Scientist: The target is ribosome-binding factor A from Bacillota, with this sequence: MTRIRAQKVAEQMKKELADILQHELKDPRIGFVTITRVEVSGDLQHAKIYVSVYGPEAEKEATLGVLTKAAGFIRGEIARRLHMRMAPELVFRLDESGEYSERIEHVLKSLKENEAND

The starting design is a 65-residue minibinder: MSEEERELLEEMNERYKEYYELMKKYGPKLLEEYKKKGSPDAELLEQLVKQAKFRIEFFEEALSQ

Predicted starting complex, target first:
């Protein structure tokens, strides 16, 4: 069924996008970011990539801007990694749930605690 | 690089410099502790440590000019 295949592609894309963000995009304007959700259309031609970004709005917008400008490069990497002739066209959206920012704050607090105990 | 882009990067560096250094210094040890106790944030911390290394190196090069 087309829905099952789109879900499988979305799951695979989420994993590969996370790796691409970590290892292939070396742009300092990309802040603390994670992929939270990938939605792929039933015809596999379009994908919405939801990202969460930590920080003030200017940093979130800069991160989104870099990802959007890199969409062609990222799409090519996805096609190669998933062995597709053409990957879905990518659109990046901000996820504003706040869950990622809370996780970041927790880690930063733990680092500060390590400094105080050293 | 545009003036606006430079200003953003300088603000990011000022805002997070202390955390980048803490991640470099204490991140590996903290990551080991997170993995040992099975923390769901172990993968997140590993990503943050790698990003901090890149950031420190980037700004060291920029400041050497």
């Amino acid at each position: 069924m087309t829905r099952i295949r789109a879900q499988k592609v979305a799951e695979q894309m989420k994993k590969e996008l996370a790796d691409i963000l970590q290892h292939e995009l070396k742009d300092p304007r990309i802040g603390f970011v994670t992929i939270t959700r990938v939605e792929v259309s039933g015809d596999l031609q379009h994908a919405k990539i939801y990202v969460s970004v930590y920080g003030p709005e200017a940093e979130k917008e800069a991160t989104l801007g870099v990802l959007t400008k890199a969409a062609g490069f990222i799409r090519g990497e996805i096609a190669r990694r998933l062995h597709m002739r053409m990957a879905p066209e990518l659109v990046f959206r901000l996820d504003e749930s706040g869950e990622y920012s809370e996780r970041i704050e927790h880690v930063l607090k733990s680092l500060k605690e390590n400094e105080a105990n050293d | 690089m545009s003036e606006e882009e430079r200003e953003l990067l300088e603000e990011m560096n000022e805002r997070y410099k202390e955390y980048y250094e803490l991640m470099k210094k204490y991140g590996p040890k903290l990551l080991e502790e997170y993995k040992k106790k099975g923390s769901p944030d172990a993968e997140l911390l590993e990503q943050l440590v790698k990003q901090a290394k890149f950031r420190i190196e980037f700004f060291e090069e920029a400041l050497s000019q």

How does it sit on the target?

Colleague: None of these binders has been made or assayed; their structures and binding effects are all predictions. The binder's first helix runs from the target's P28 and R29, past F32 and E59, to the target helix carrying L111 and E115. Its second helix sets L44 and L48 against target I104, then returns to the loop around target P28.

Scientist: The first candidate is L30->K. The leucine rests against target S110 and L111. What happens?

Colleague: Predicted binding is improved, and this becomes the working design. K30 still lies against L111 and also hydrogen-bonds to S110. Lysine may suit this spot because it pairs a nonpolar stem with a polar tip.

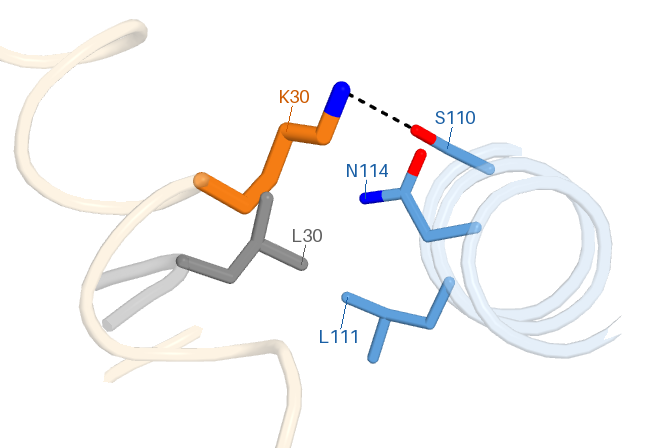
L30->K, with the old side chain in gray, the new one in orange, and target S110, L111 and N114 in blue. Here and below, any dashes link polar atoms that lie close in one sampled model; only those that persist from model to model count as bonds in the text.

Scientist: What about L9->I, where the leucine touches target P28 and R29?

Colleague: Predicted binding is essentially unchanged, so L9 stays. Isoleucine reaches the same residues, suggesting that either shape fits.

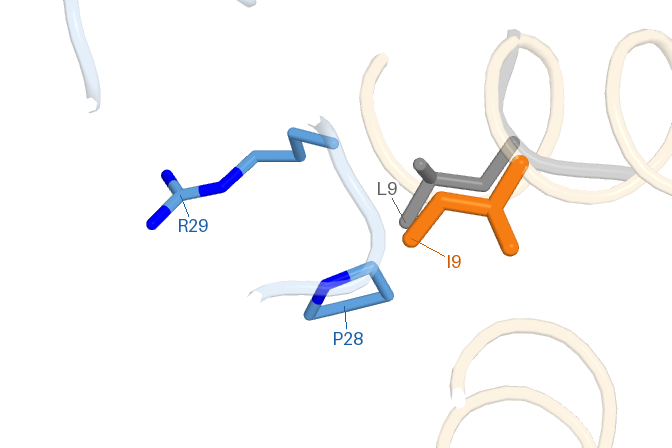
L9->I beside target P28 and R29.

Scientist: Next come R15->N and F58->K. R15 forms a salt bridge with target E59, and F58 covers target K26, D27 and P28.

Colleague: The pair is predicted to diminish binding sharply and is dropped. N15 hydrogen-bonds to E59, while K58 keeps K26 and P28 but loses D27. The missing charge pair or a lysine placed beside K26 could be responsible.

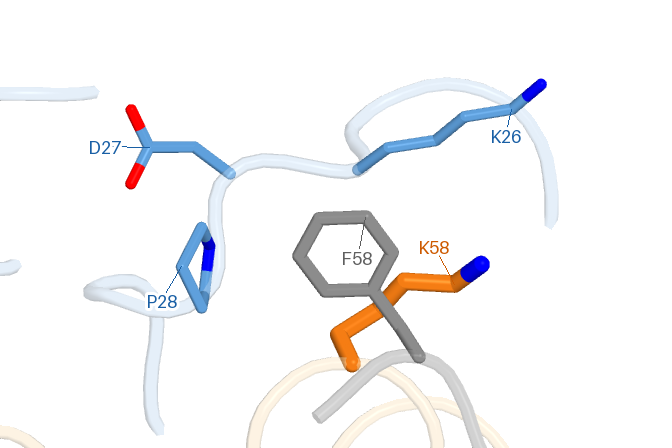
F58->K with target K26, D27 and P28.

Scientist: And Y16->Q? The tyrosine lies on target G31 and F32 and hydrogen-bonds to the F32 backbone.

Colleague: Predicted binding is greatly reduced, so Y16 stays. Glutamine retains only the G31 contact. It probably lacks the reach and flat surface needed to engage F32.

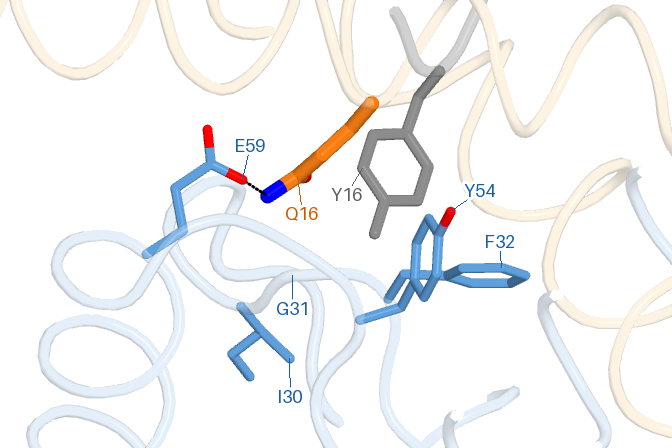
Y16->Q among target I30, G31, F32, Y54 and E59.

Scientist: Binder G27 only grazes target L111. What does G27->E do?

Colleague: It leaves predicted binding about the same and is not kept. The glutamate finds no lasting partner on the target, which likely explains why.

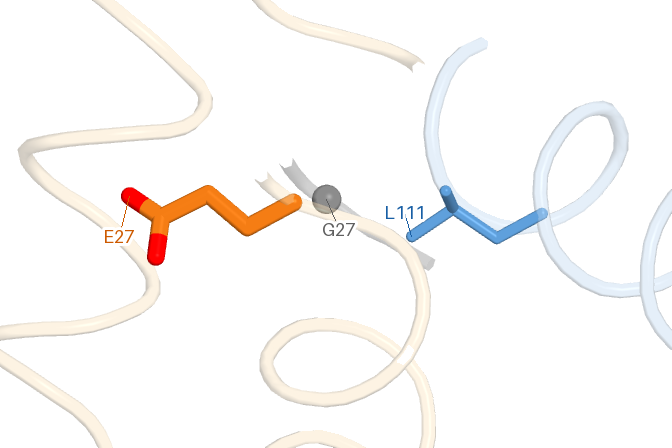
G27->E near target L111.

Scientist: Take L22->I with F59->V. L22 meets target L111, K112 and E115, and binder F59 meets target P28.

Colleague: Predicted binding is much reduced, and neither is adopted. I22 loses E115, while V59 still touches P28. Both new side chains branch close to the backbone, which may suit these helices poorly, but their effects cannot be separated.

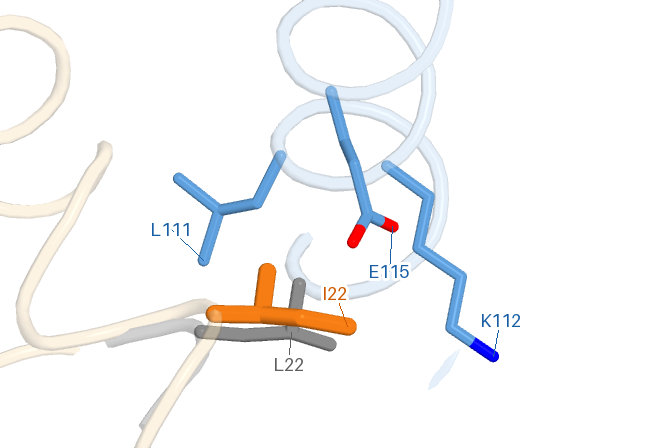
L22->I against target L111, K112 and E115.

Scientist: Now E21->R with F59->R. Binder E21 has no stable target contact, and F59 again rests on P28.

Colleague: Together they are predicted to boost binding, and both enter the working design. R21 forms a salt bridge with target E115. R59 stays against target P28 and hydrogen-bonds to the backbone of P28 and I30. Either could supply the gain, since arginine complements both acids and backbone carbonyls.

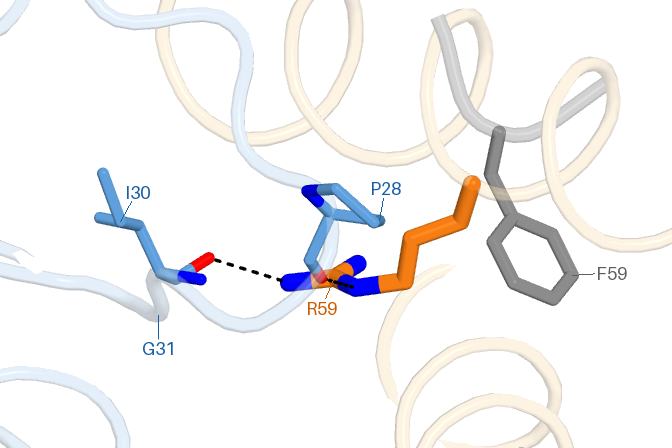
F59->R beside target P28, I30 and G31.

Scientist: F58 now touches target K26 and P28. How does F58->I fare?

Colleague: There is little change in predicted binding, so the working design stands. Isoleucine touches the same residues, suggesting that the ring is dispensable.

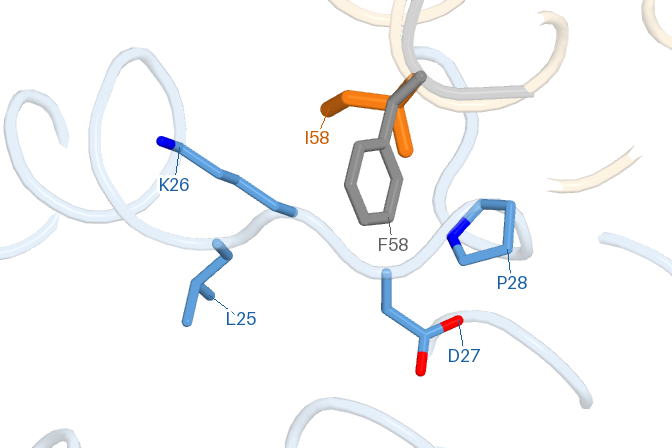
F58->I along target L25, K26, D27 and P28.

Scientist: Consider R15->Y and R55->M. R15 pairs with target E59. R55 leans on target I30 and hydrogen-bonds to the target backbone at L21 and L25.

Colleague: Predicted binding is strongly reduced, and both arginines stay. Y15 shifts to target Y54, and M55 to target G31 and F32. That packing apparently cannot replace the lost polar contacts, though either substitution might dominate.

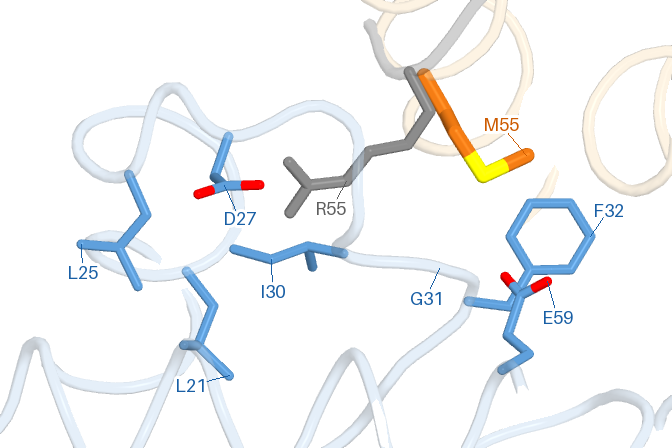
R55->M with target residues including L21, L25, I30, G31 and F32.

Scientist: What of M12->K, Y34->L and L44->I? On the target, M12 touches E59, Y34 touches V107, and L44 sits among Y100, R103 and I104.

Colleague: This candidate is predicted to diminish binding greatly and is set aside. K12 adds a hydrogen bond to the target's R29 backbone, but L34 has no steady contact and I44 loses Y100. Poorer packing along that target helix is a plausible cause.

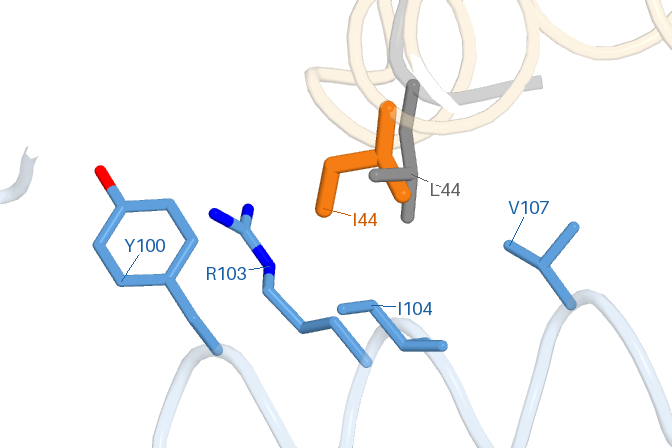
L44->I among target Y100, R103, I104 and V107.

Scientist: Then R15->L with M23->S, changing the partner of target E59 and a methionine lying on target L111?

Colleague: Predicted binding is reduced by a wide margin, so neither carries forward. L15 has no persistent target contact, and S23 only brushes L111. The lost salt bridge and the lost nonpolar cover may both matter.

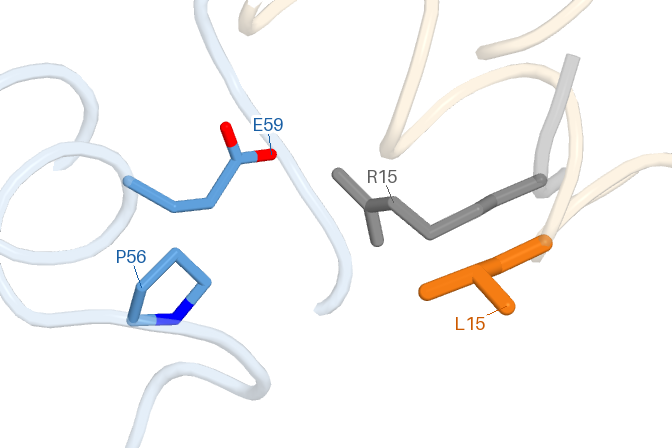
R15->L near target P56 and E59.

Scientist: Next are F54->K and R55->N. F54 lies across target Q22, H23 and K26, while R55 holds target I30 and the L21 and L25 backbone.

Colleague: Predicted binding is roughly unchanged, and the working design stays. K54 hydrogen-bonds to the Q22 backbone and N55 to the I30 backbone. These bonds may offset what is lost.

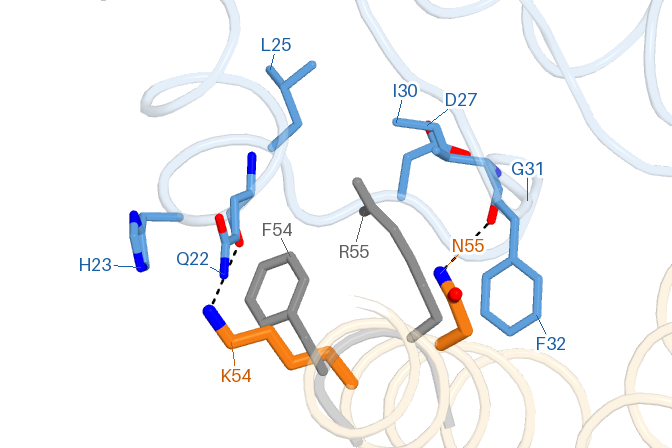
R55->N and F54->K with target residues including Q22, H23, L25 and I30.

Scientist: How about M12->E, Y34->F and L44->Y? The old residues touch target E59, V107, and the Y100, R103 and I104 patch, respectively.

Colleague: Binding is predicted to be greatly reduced, and the candidate is dropped. E12 brings a negative charge close to E59, F34 leaves V107 and just skims target S110, and Y44 loses I104. Repulsion and a poorer fit could each contribute.

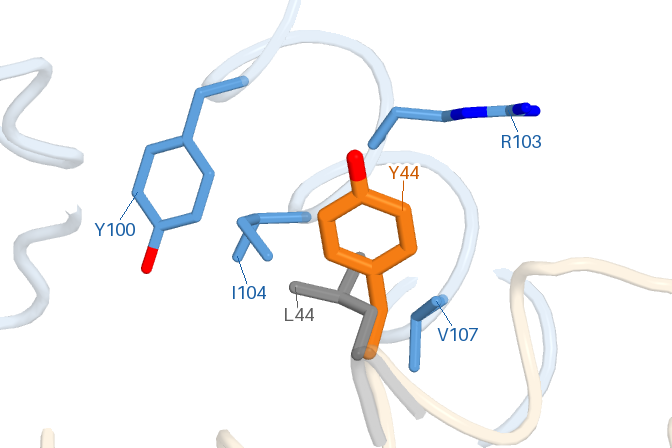
L44->Y among target Y100, R103, I104 and V107.

Scientist: Binder Q47 makes only glancing contact with target Q22. What follows from Q47->D?

Colleague: Predicted binding is about level, so the working design is unaltered. D47 lightly touches target Q22 and Y100, probably too lightly to matter. Binder Q51 gains a hydrogen bond to Y100 without evident benefit.

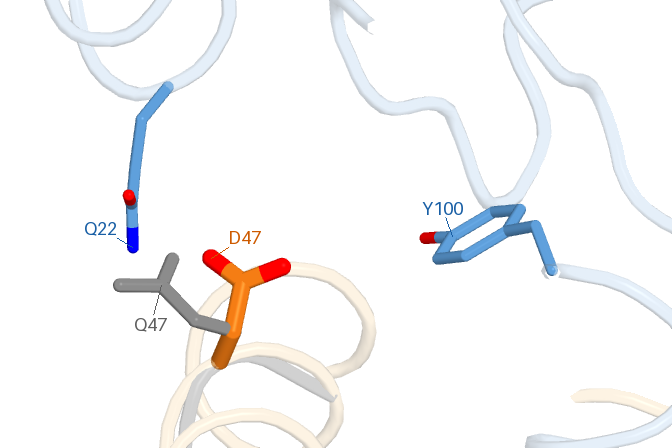
Q47->D near target Q22 and Y100.

Scientist: Suppose F54->K, F58->I and R59->Y come together. On the target, F54 touches Q22, H23 and K26, F58 touches K26 and P28, and R59 bonds to the P28 and I30 backbone.

Colleague: Predicted binding is reduced, and the set is not taken up. K54 bonds to the Q22 backbone but sits near the like charge of K26. I58 keeps its neighbors, and Y59 keeps the bond to I30 but loses the one to P28. Since F58->I alone is neutral, the other substitutions are likelier causes.

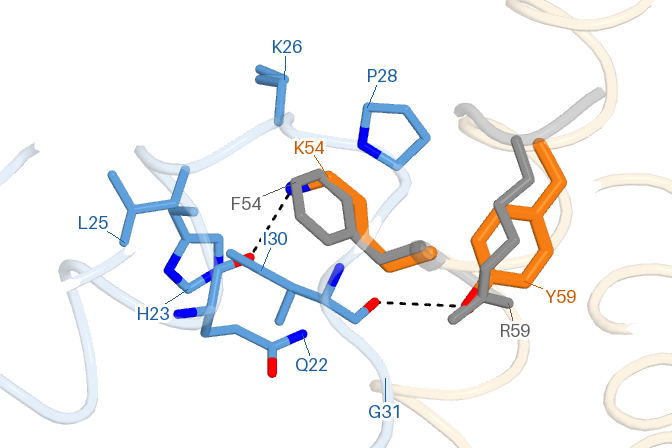
F54->K and R59->Y with target residues including Q22, K26, P28 and I30.

Scientist: And M12->R, Q47->D and F58->I? M12 rests on target E59, Q47 grazes target Q22, and F58 meets target K26 and P28.

Colleague: Predicted binding is improved, and all three join the working design. R12 forms a salt bridge with E59 and hydrogen-bonds to the target's R29 backbone. D47 and I58 sit as they do singly, where each is neutral, so R12 probably drives the gain.

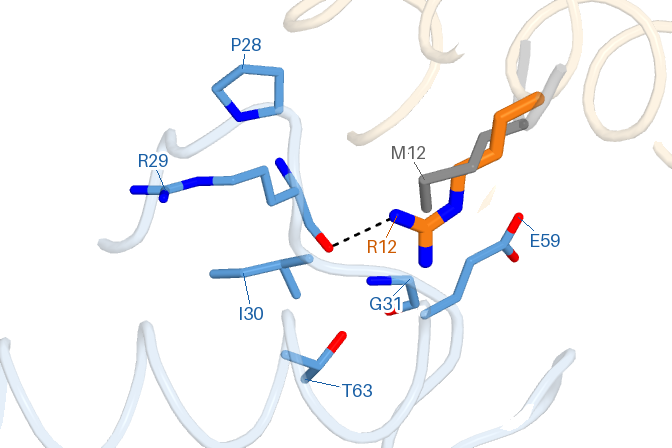
M12->R with target residues including P28, R29 and E59.

Scientist: What about R12->H, R15->E and Y16->R? Both arginines pair with target E59, and Y16 lies on target G31 and F32.

Colleague: They are predicted to diminish binding severely, and none is kept. H12 moves to target P56, and E15 has no stable partner. R16 pairs with E59 and bonds to the target's P28 backbone but leaves F32. Its new contacts seem insufficient to cover the combined losses.

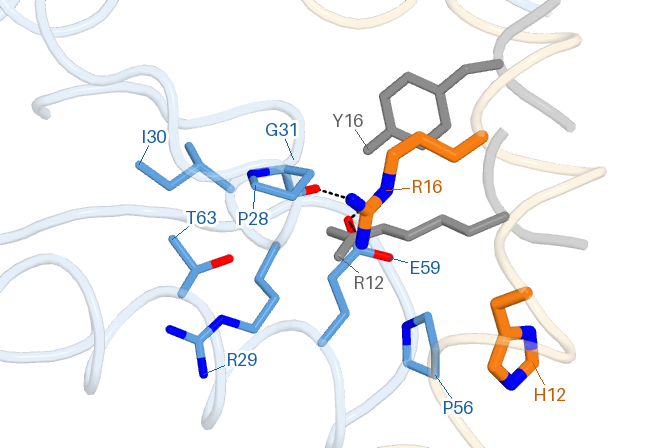
Y16->R and R12->H with target residues including P28, G31, P56 and E59.

Scientist: Which design ranks highest overall?

Colleague: The one carrying M12->R, E21->R, L30->K, Q47->D, F58->I and F59->R. Its predicted binding is greatly improved over the start, and its interface is modelled with confidence.

Its sequence is: MSEEERELLEERNERYKEYYRLMKKYGPKKLEEYKKKGSPDAELLEDLVKQAKFRIEIREEALSQ

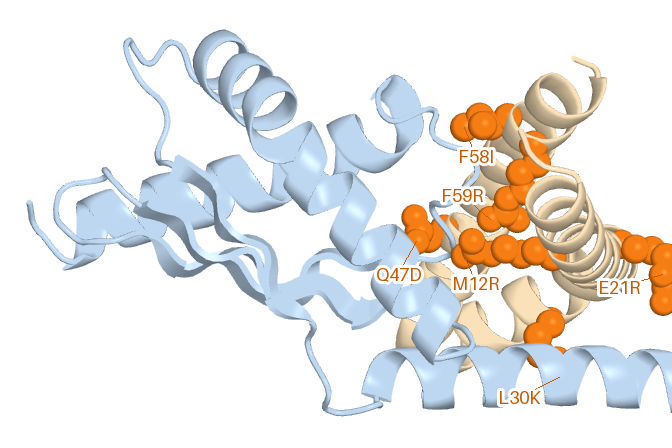
The final complex, with the target in pale blue, the binder in pale orange, and side chains that differ from the start as orange spheres.

Scientist: So what does this target want from a binder?

Colleague: The predictions favor a nonpolar center with positive charges around it. Binder Y16 on target F32 has the clearest support in that center. L22, M23, Y34 and L44 cover the target helix from Y100 to E115 and look worth keeping, though the evidence comes from combined substitutions.

Around the center, they favor arginines at binder positions 12 and 15 facing target E59, lysine at 30 beside target L111, and the pair of R21 for target E115 and R59 for the backbone of the P28 loop. Binder position 9 accepts leucine or isoleucine, 58 accepts phenylalanine or isoleucine, and 27 and 47 tolerate an acid.

They disfavor glutamine at 16 and combinations that remove R15, put an acid beside target E59, or loosen the packing on target Y100, I104, V107 and L111.